# Mutating a minibinder against a Rieske domain

The target is a Rieske 2Fe-2S domain-containing protein from Chloroflexota.

Target sequence: MDPVGFSVVSTTPHAGGDVIVFDVEGTAVALANVDGNLYAFDDTCTHRECPLSEGEFDGPIVTCPCHRSRFDLRTGDVLNGPATLPIRVRRLVHEAERLLVEH

Starting minibinder: MEAVVARAARFGRENGYTVRVDDSDPEVVRVDKTRGNRTLRIYIWVDDEDGTLKFVVANIIHFPETRIRSVNRTFAATLDEALDVLRRLQ

Computed backbone of the complex, before any changes:
């Protein structure tokens, strides 16, 4: 049973590999493993809603595949437009051999 | 971009891909096809720094029972390379 305000992640991506995208209460949330660090973030670019999971990752930086907005996956901040609003980053919690994503 | 978009559109018509051009920003082109649980998508854009065309091929696998999708990306320097990636994944 999921704790209140969290979703259990059933699959963890391997480093340098695929990005896993799953639903959190109707929002597409991406989970990426970049050089052994896991990042959870809303998959929808704040410019024109393109999926960030299909873009480019460079350390903690994702570049949107459509218009090349760049975001810091640690904070959600916009590093380069045309997007002007941050993305939401999600807290990850390890609990009893489970990975949980905060709503 | 115009010639590359025309080549991508021809490839799409001949192979069942949909080509989309963003009306508000024609520098962004998407070419995609869904078959079963797999979507293959190319993004084509003009690099702001050097004006050249860049390509990313996304291989997207949908897992309907868990509502998860897996996204793998391959970068290409030319349309021919991107199309070769698509051919290997089909």
């Amino acid at each position: 049973m999921d704790p209140v305000g969290f979703s259990v992640v059933s699959t963890t991506p391997h480093a340098g590999g695929d990005v896993i995208v799953f639903d959190v209460e109707g929002t597409a949330v991406a989970l990426a493993n970049v050089d052994g660090n896991l990042y959870a973030f809303d998959d929808t670019c704040t410019h024109r809603e393109c999926p960030l999971s299909e873009g480019e990752f460079d350390g903690p930086i994702v570049t949107c595949p459509c218009h090349r907005s760049r975001f810091d996956l640690r904070t959600g901040d916009v590093l380069n437009g045309p997007a002007t609003l941050p993305i939401r980053v999600r807290r990850l919690v390890h609990e009893a051999e489970r990975l949980l994503v905060e709503h | 971009m115009e010639a590359v978009v025309a080549r991508a559109a021809r490839f799409g018509r001949e192979n069942g891909y949909t080509v989309r051009v963003d009306d508000s920003d024609p520098e962004v082109v998407r070419v995609d096809k869904t078959r079963g649980n797999r979507t293959l998508r190319i993004y084509i854009w003009v690099d702001d720094e050097d004006g050249t065309l860049k390509f990313v091929v996304a291989n997207i696998i949908h897992f309907p029972e868990t509502r998860i999708r897996s996204v793998n990306r391959t970068f290409a320097a030319t349309l021919d390379e991107a199309l070769d990636v698509l051919r290997r994944l089909q």

All structures and binding outcomes here are computational predictions, and none has been measured.

## R30V and Y43M

After R30V and Y43M, how well does the starting design bind?

Prediction: Probably less well than before, so it remains the parent. On binder strand 3, Y43 hydrogen-bonds to target E54 and rests against E54, P65 and C66. Methionine, with no hydroxyl, keeps P65 and C66 but loses E54. On strand 2, binder R30 only grazes target C66, and valine makes no lasting contact. Losing E54 is a plausible cause, though the mutations are not tested separately.

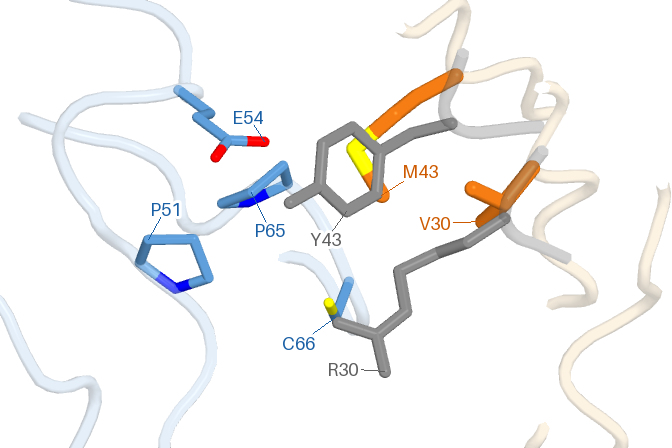
Y43M and R30V near target P51, E54, P65 and C66, with old side chains gray, new ones orange and target residues blue. Only one of the repeated predictions is pictured each time, with dashes for its possible hydrogen bonds; the discussion ignores those that don't recur across predictions.

## N72R

In what direction, if any, would N72R move binding?

Prediction: Upward, and this candidate becomes the parent. On binder strand 5, N72 hydrogen-bonds to D18 in a target loop. Arginine lies against the same aspartate and forms a salt bridge with it. Pairing opposite charges probably explains the gain, which comes even though binder V28 loses contact with target H67.

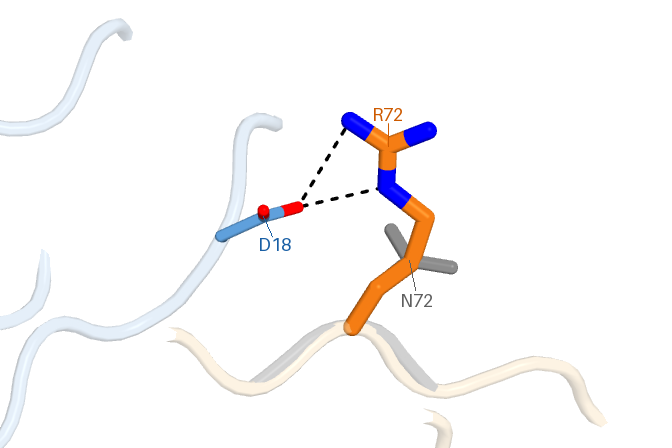
N72R beside target D18.

## R41Q and I68V

What is the binding outcome of R41Q with I68V?

Prediction: A large reduction, and the parent stays. R41, on binder strand 3, forms a salt bridge with target E54, which neutral glutamine only brushes. On strand 5, binder I68 lightly touches target S10, T11, I20, V21 and F22, and valine keeps just the last three. Binder Y43 also loses target C66. The broken salt bridge is a likely contributor, but its share is unknown.

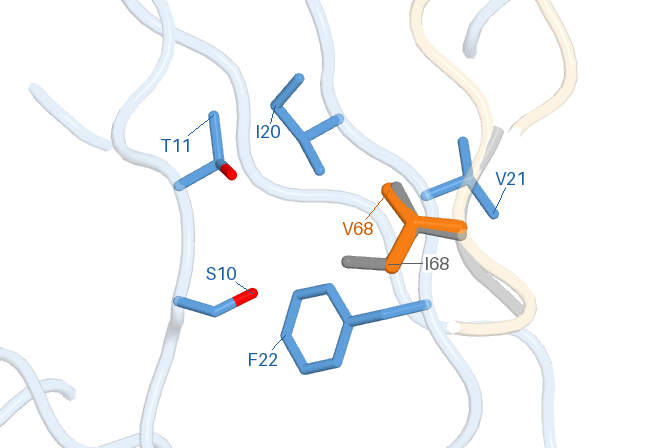
I68V near target S10, T11, I20, V21 and F22.

## R41E

Compared with the parent, does the R41E candidate have improved binding?

Prediction: No, binding declines, and the mutation is dropped. Glutamate replaces the salt bridge to target E54 with a negative charge close to another negative charge. Binder S24 also loses its hydrogen bond to target R48. This single mutation suggests that a positive side chain suits position 41.

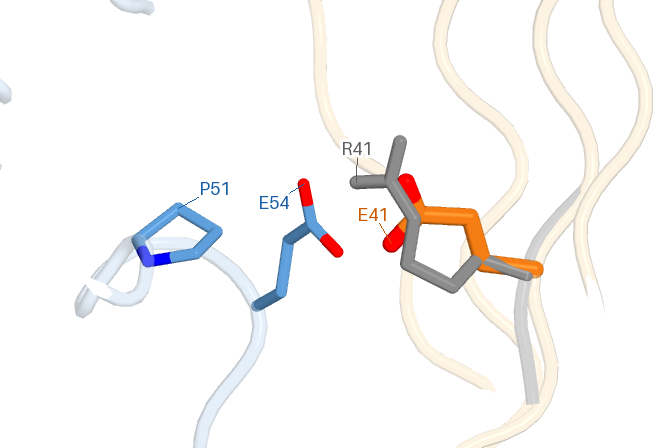
R41E near target P51 and E54.

## F75A

After F75A, how well does this binder bind?

Prediction: Probably less well than before, so F75 stays. Its ring, on binder strand 5, lies against target E56, while alanine is too short to keep a stable contact. Binder V56 now meets target E56 and binder R73 settles against target G55, but these additions apparently do not replace the ring.

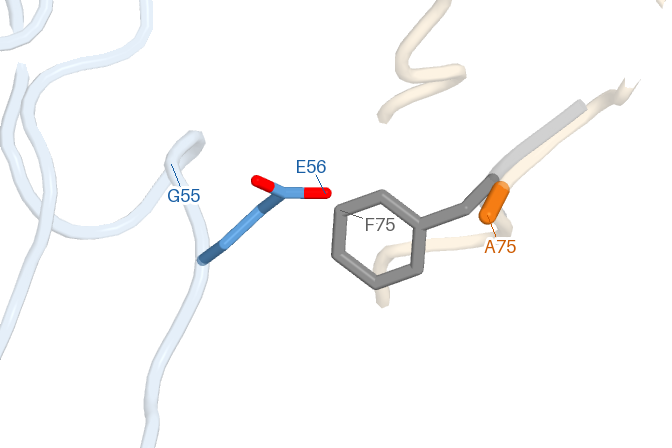
F75A near target G55 and E56.

## R73P

In what direction, if any, would R73P move binding?

Prediction: Neither way to any real extent, and the parent is kept. On binder strand 5, R73 lies against target E54 and F57 and hydrogen-bonds to the G55 backbone. Proline cannot donate that bond but still touches all three residues.

Elsewhere, binder D25 takes over from D22 in hydrogen-bonding to target H67, and binder V56 reaches target E56. Binder R72 lies less closely against target D18 but gains a hydrogen bond to the G16 backbone. These exchanges may cancel out.

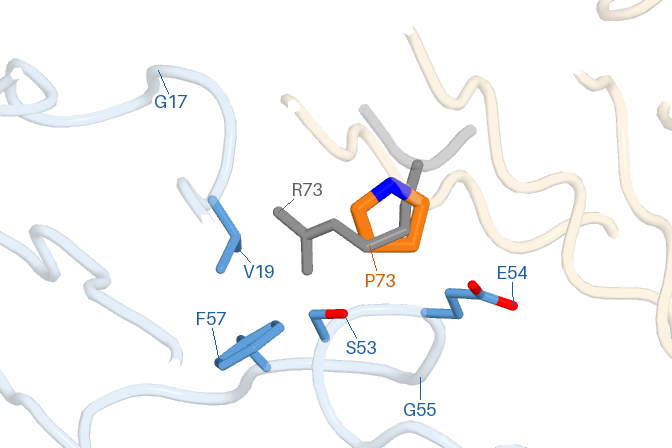
R73P among target G17, V19, S53, E54, G55 and F57.

## W45Y and S70T

What is the binding outcome of W45Y with S70T?

Prediction: A reduction, so neither is kept. W45, on binder strand 3, rests against target P65 and R68. The smaller tyrosine keeps R68, loses P65 and adds a hydrogen bond to target E56. On strand 5, threonine touches target D18 without the hydrogen bond that binder S70 makes. Binder R67 also loses its contact and salt bridge with target D23. Any of these losses could outweigh the new bond.

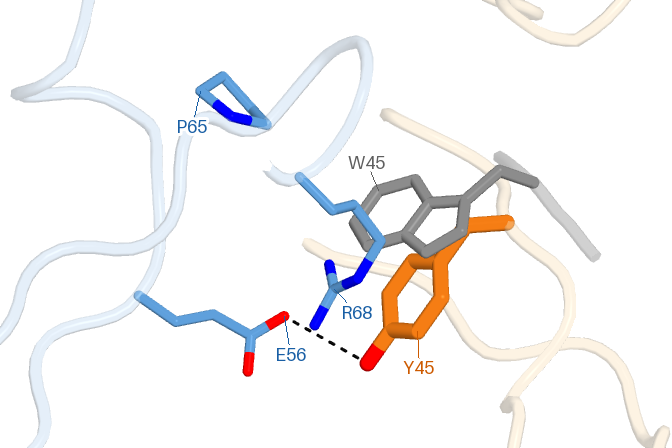
W45Y near target E56, P65 and R68.

## W45Y and R73W

Does the candidate with W45Y and R73W bind better than the parent?

Prediction: No, binding declines, and the parent stands. Binder Y45 again loses target P65, this time both touching and hydrogen-bonding to target R68. The bulky binder W73 lies against target G55 and E56, giving up E54, F57 and the bond to the G55 backbone. Binder R67 also loosens against target D23. Proline lacks that backbone bond at no predicted cost, so leaving E54 and F57 may matter more, though W45Y could also be responsible.

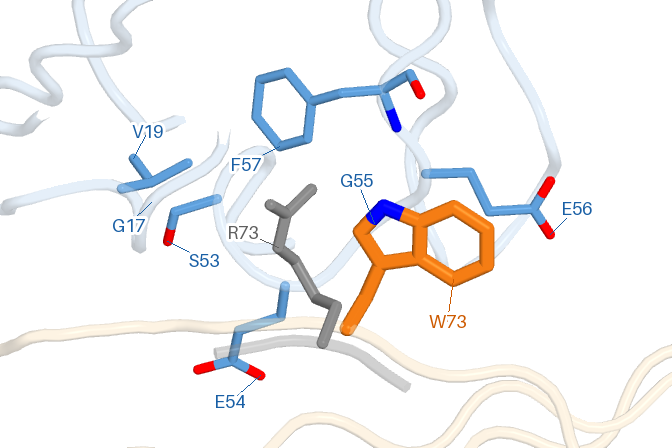
R73W among target G17, V19, S53, E54, G55, E56 and F57.

## F75I

After F75I, how well does this binder bind?

Prediction: Probably less well than before, and the mutation is set aside. Isoleucine touches target E56 just as phenylalanine does, so the contacts do not explain the decline. Together with F75A, it suggests that a broad, flat ring suits this position better than an aliphatic side chain.

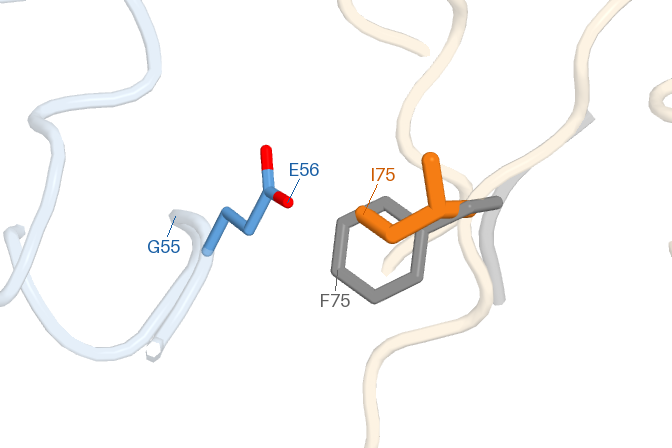
F75I near target G55 and E56.

## R41M and R67L

In what direction, if any, would R41M with R67L move binding?

Prediction: Sharply downward, leaving the parent unchanged. Binder M41 only skims target E54. On binder strand 5, L67 still lies against target D23 but cannot form arginine's salt bridge. Binder S70 also loses its hydrogen bond to target D18, while binder R73 gains one to the target's G17 backbone. Greasy side chains leave the acidic groups without their positive partners, which probably accounts for the drop.

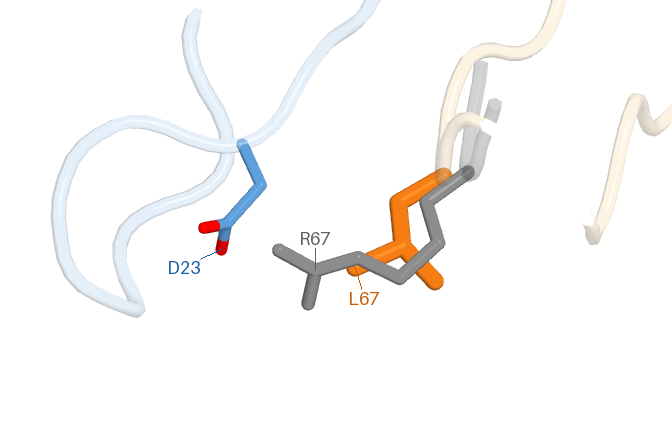
R67L beside target D23.

## Y43I and R67M

What is the binding outcome of Y43I with R67M?

Prediction: A large reduction, so both are discarded. Binder I43 touches only target P65, losing C66 and all of tyrosine's contact with E54, including the hydrogen bond. Binder M67 merely brushes target V21, F22 and D23, and the salt bridge is gone. Each mutation removes a polar partner from a target acid, so both may contribute.

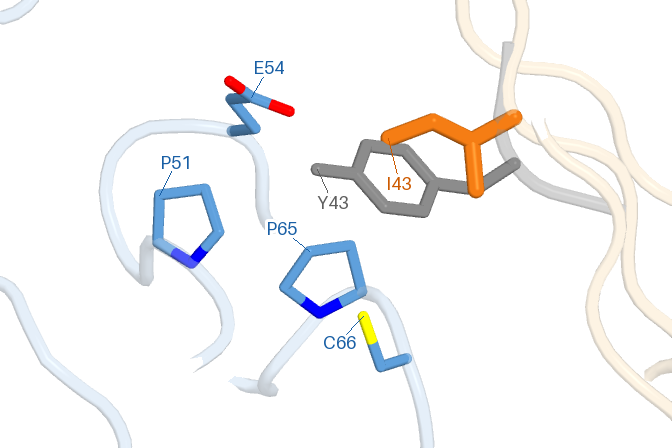
Y43I near target P51, E54, P65 and C66.

## R30I and I68A

Compared with the parent, do R30I and I68A improve binding?

Prediction: Yes, binding improves greatly, and this candidate becomes the parent. Binder R30 has no lasting target contact in the outgoing parent, whereas isoleucine grazes target C66. Binder A68 sits against target F22, replacing isoleucine's faint contacts with S10, T11, I20, V21 and F22. Binder P26 gains contact with target H67, while binder S70 loses its hydrogen bond to target D18.

A small side chain at 68 may let strand 5 sit closer to the target. Still, the contact changes are modest for so large a predicted gain, and neither mutation can be credited alone.

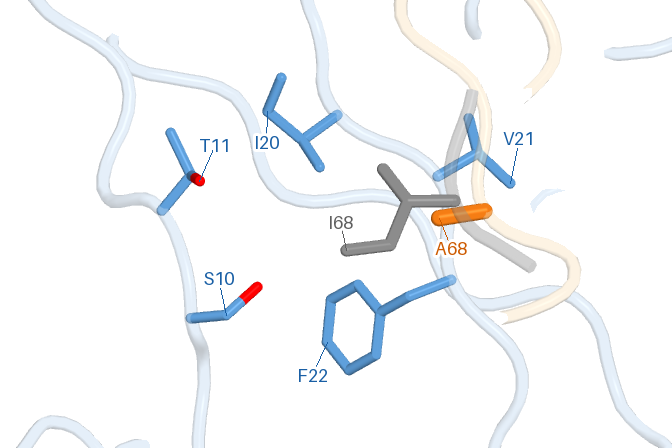
I68A near target S10, T11, I20, V21 and F22.

## R41L and Y43F

After R41L and Y43F, how well does this binder bind?

Prediction: Probably far less well than before, so the parent holds. Binder L41 has no charge and hardly reaches target E54. Binder F43 still rests against target E54 and P65, but loses C66 and, lacking a hydroxyl, the hydrogen bond. Binder A58 also leaves E54, and binder S70 and R72 loosen against target D18, although R73 gains a bond to the target's G17 backbone. Stripping E54 of both its salt bridge and its hydrogen bond is the likely cause.

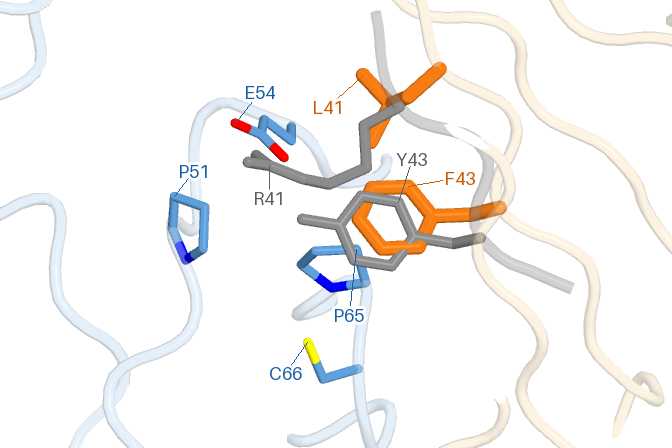
Y43F and R41L near target P51, E54, P65 and C66.

## A58W

In what direction, if any, would A58W move binding?

Prediction: Steeply downward, and alanine stays. A58, on binder strand 4, sits against target E54. Tryptophan touches E54 too, but the whole binder shifts. Binder R69 gains a hydrogen bond to target S53 and binder R73 engages target G17, while binder D22 and P26 lose target H67. There seems to be too little room for so large a ring in the original pose.

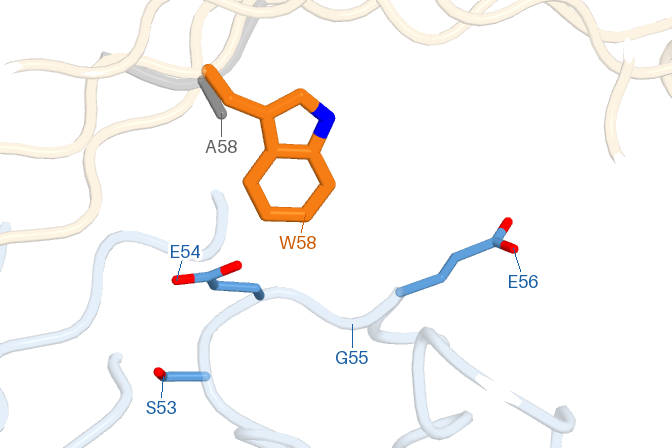
A58W near target S53, E54, G55 and E56, with the old binder laid onto the new pose.

## W45F

What is the binding outcome of W45F?

Prediction: No meaningful shift, and the parent keeps W45. Both rings lie against target R68, and aromatic faces generally pair well with arginine. In this parent, the smaller ring appears sufficient.

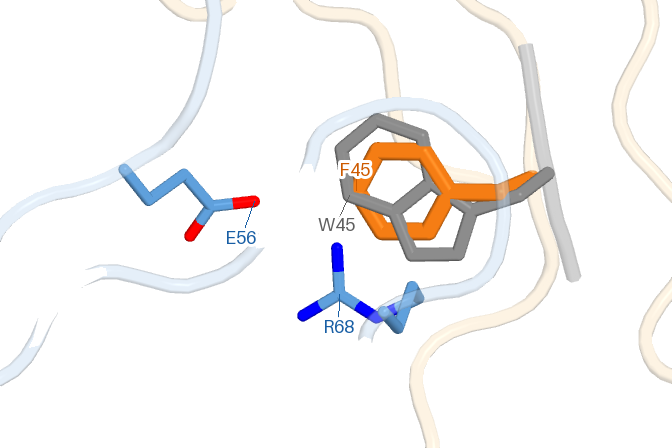
W45F near target E56 and R68.

## A68V and V71K

Does the candidate with A68V and V71K bind better than the parent?

Prediction: No, binding declines severely, and neither is adopted. In the parent, binder A68 meets target F22, while binder V71 pairs its backbone with target V19 and tucks against S53 and E54. The candidate cannot be placed reliably on the target, so its contacts are unknown. Valine may crowd F22, or a long, charged lysine may disrupt the strand pairing.

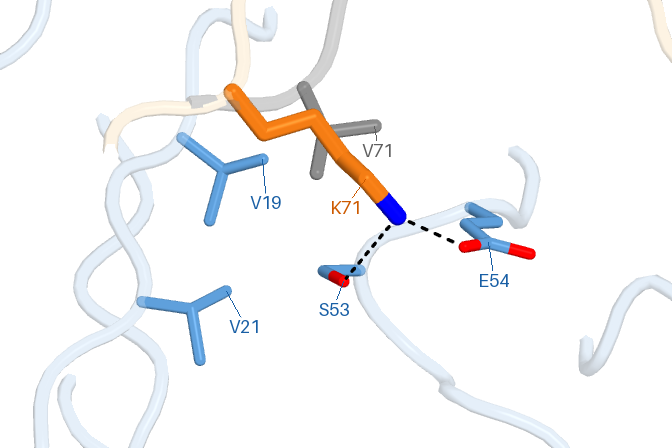
V71K near target V19, V21, S53 and E54.

## The resulting design

The best design carries R30I, I68A and N72R. It is predicted to bind far better than the start, with a confidently modelled interface.

Final sequence: MEAVVARAARFGRENGYTVRVDDSDPEVVIVDKTRGNRTLRIYIWVDDEDGTLKFVVANIIHFPETRARSVRRTFAATLDEALDVLRRLQ

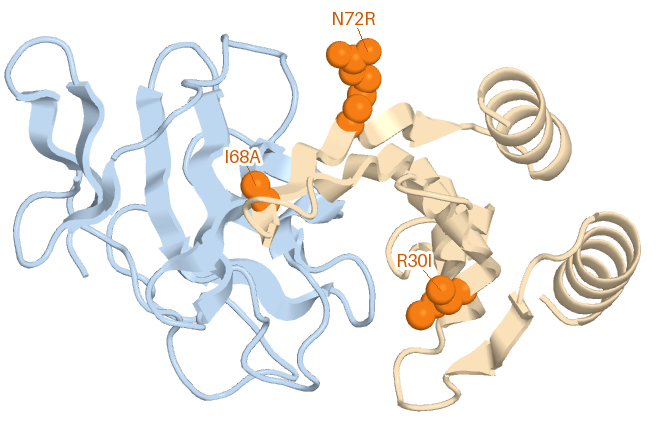
The whole final complex, with the target pale blue, the binder pale orange and side chains that differ from the start as orange spheres.

## What does this target want from a binder?

The predictions favor a binder strand that pairs with the target's own, through the backbones of binder R69 and V71 and target V21 and V19. Around it, they favor positive side chains facing acids: binder R41 with target E54, R67 with D23, and R72 with D18. Binder R69 also pairs with target D43, though it is never mutated.

Target E54 is the hub, and the favored arrangement surrounds it with binder R41, the hydroxyl-bearing Y43 and a small A58. Aromatic rings are favored at binder 75, against target E56, and at 45, against target R68, where tryptophan or phenylalanine serves. Binder 73 accepts arginine or proline, both of which touch target E54 and F57. Alanine at 68 and isoleucine at 30 are favored as a pair.

The predictions argue against a negative charge at binder 41, bulk at 58 and aliphatic replacements at 75. They also disfavor removing the polar groups at 41, 43 and 67, or combining valine at 68 with lysine at 71, although that evidence comes from paired mutations.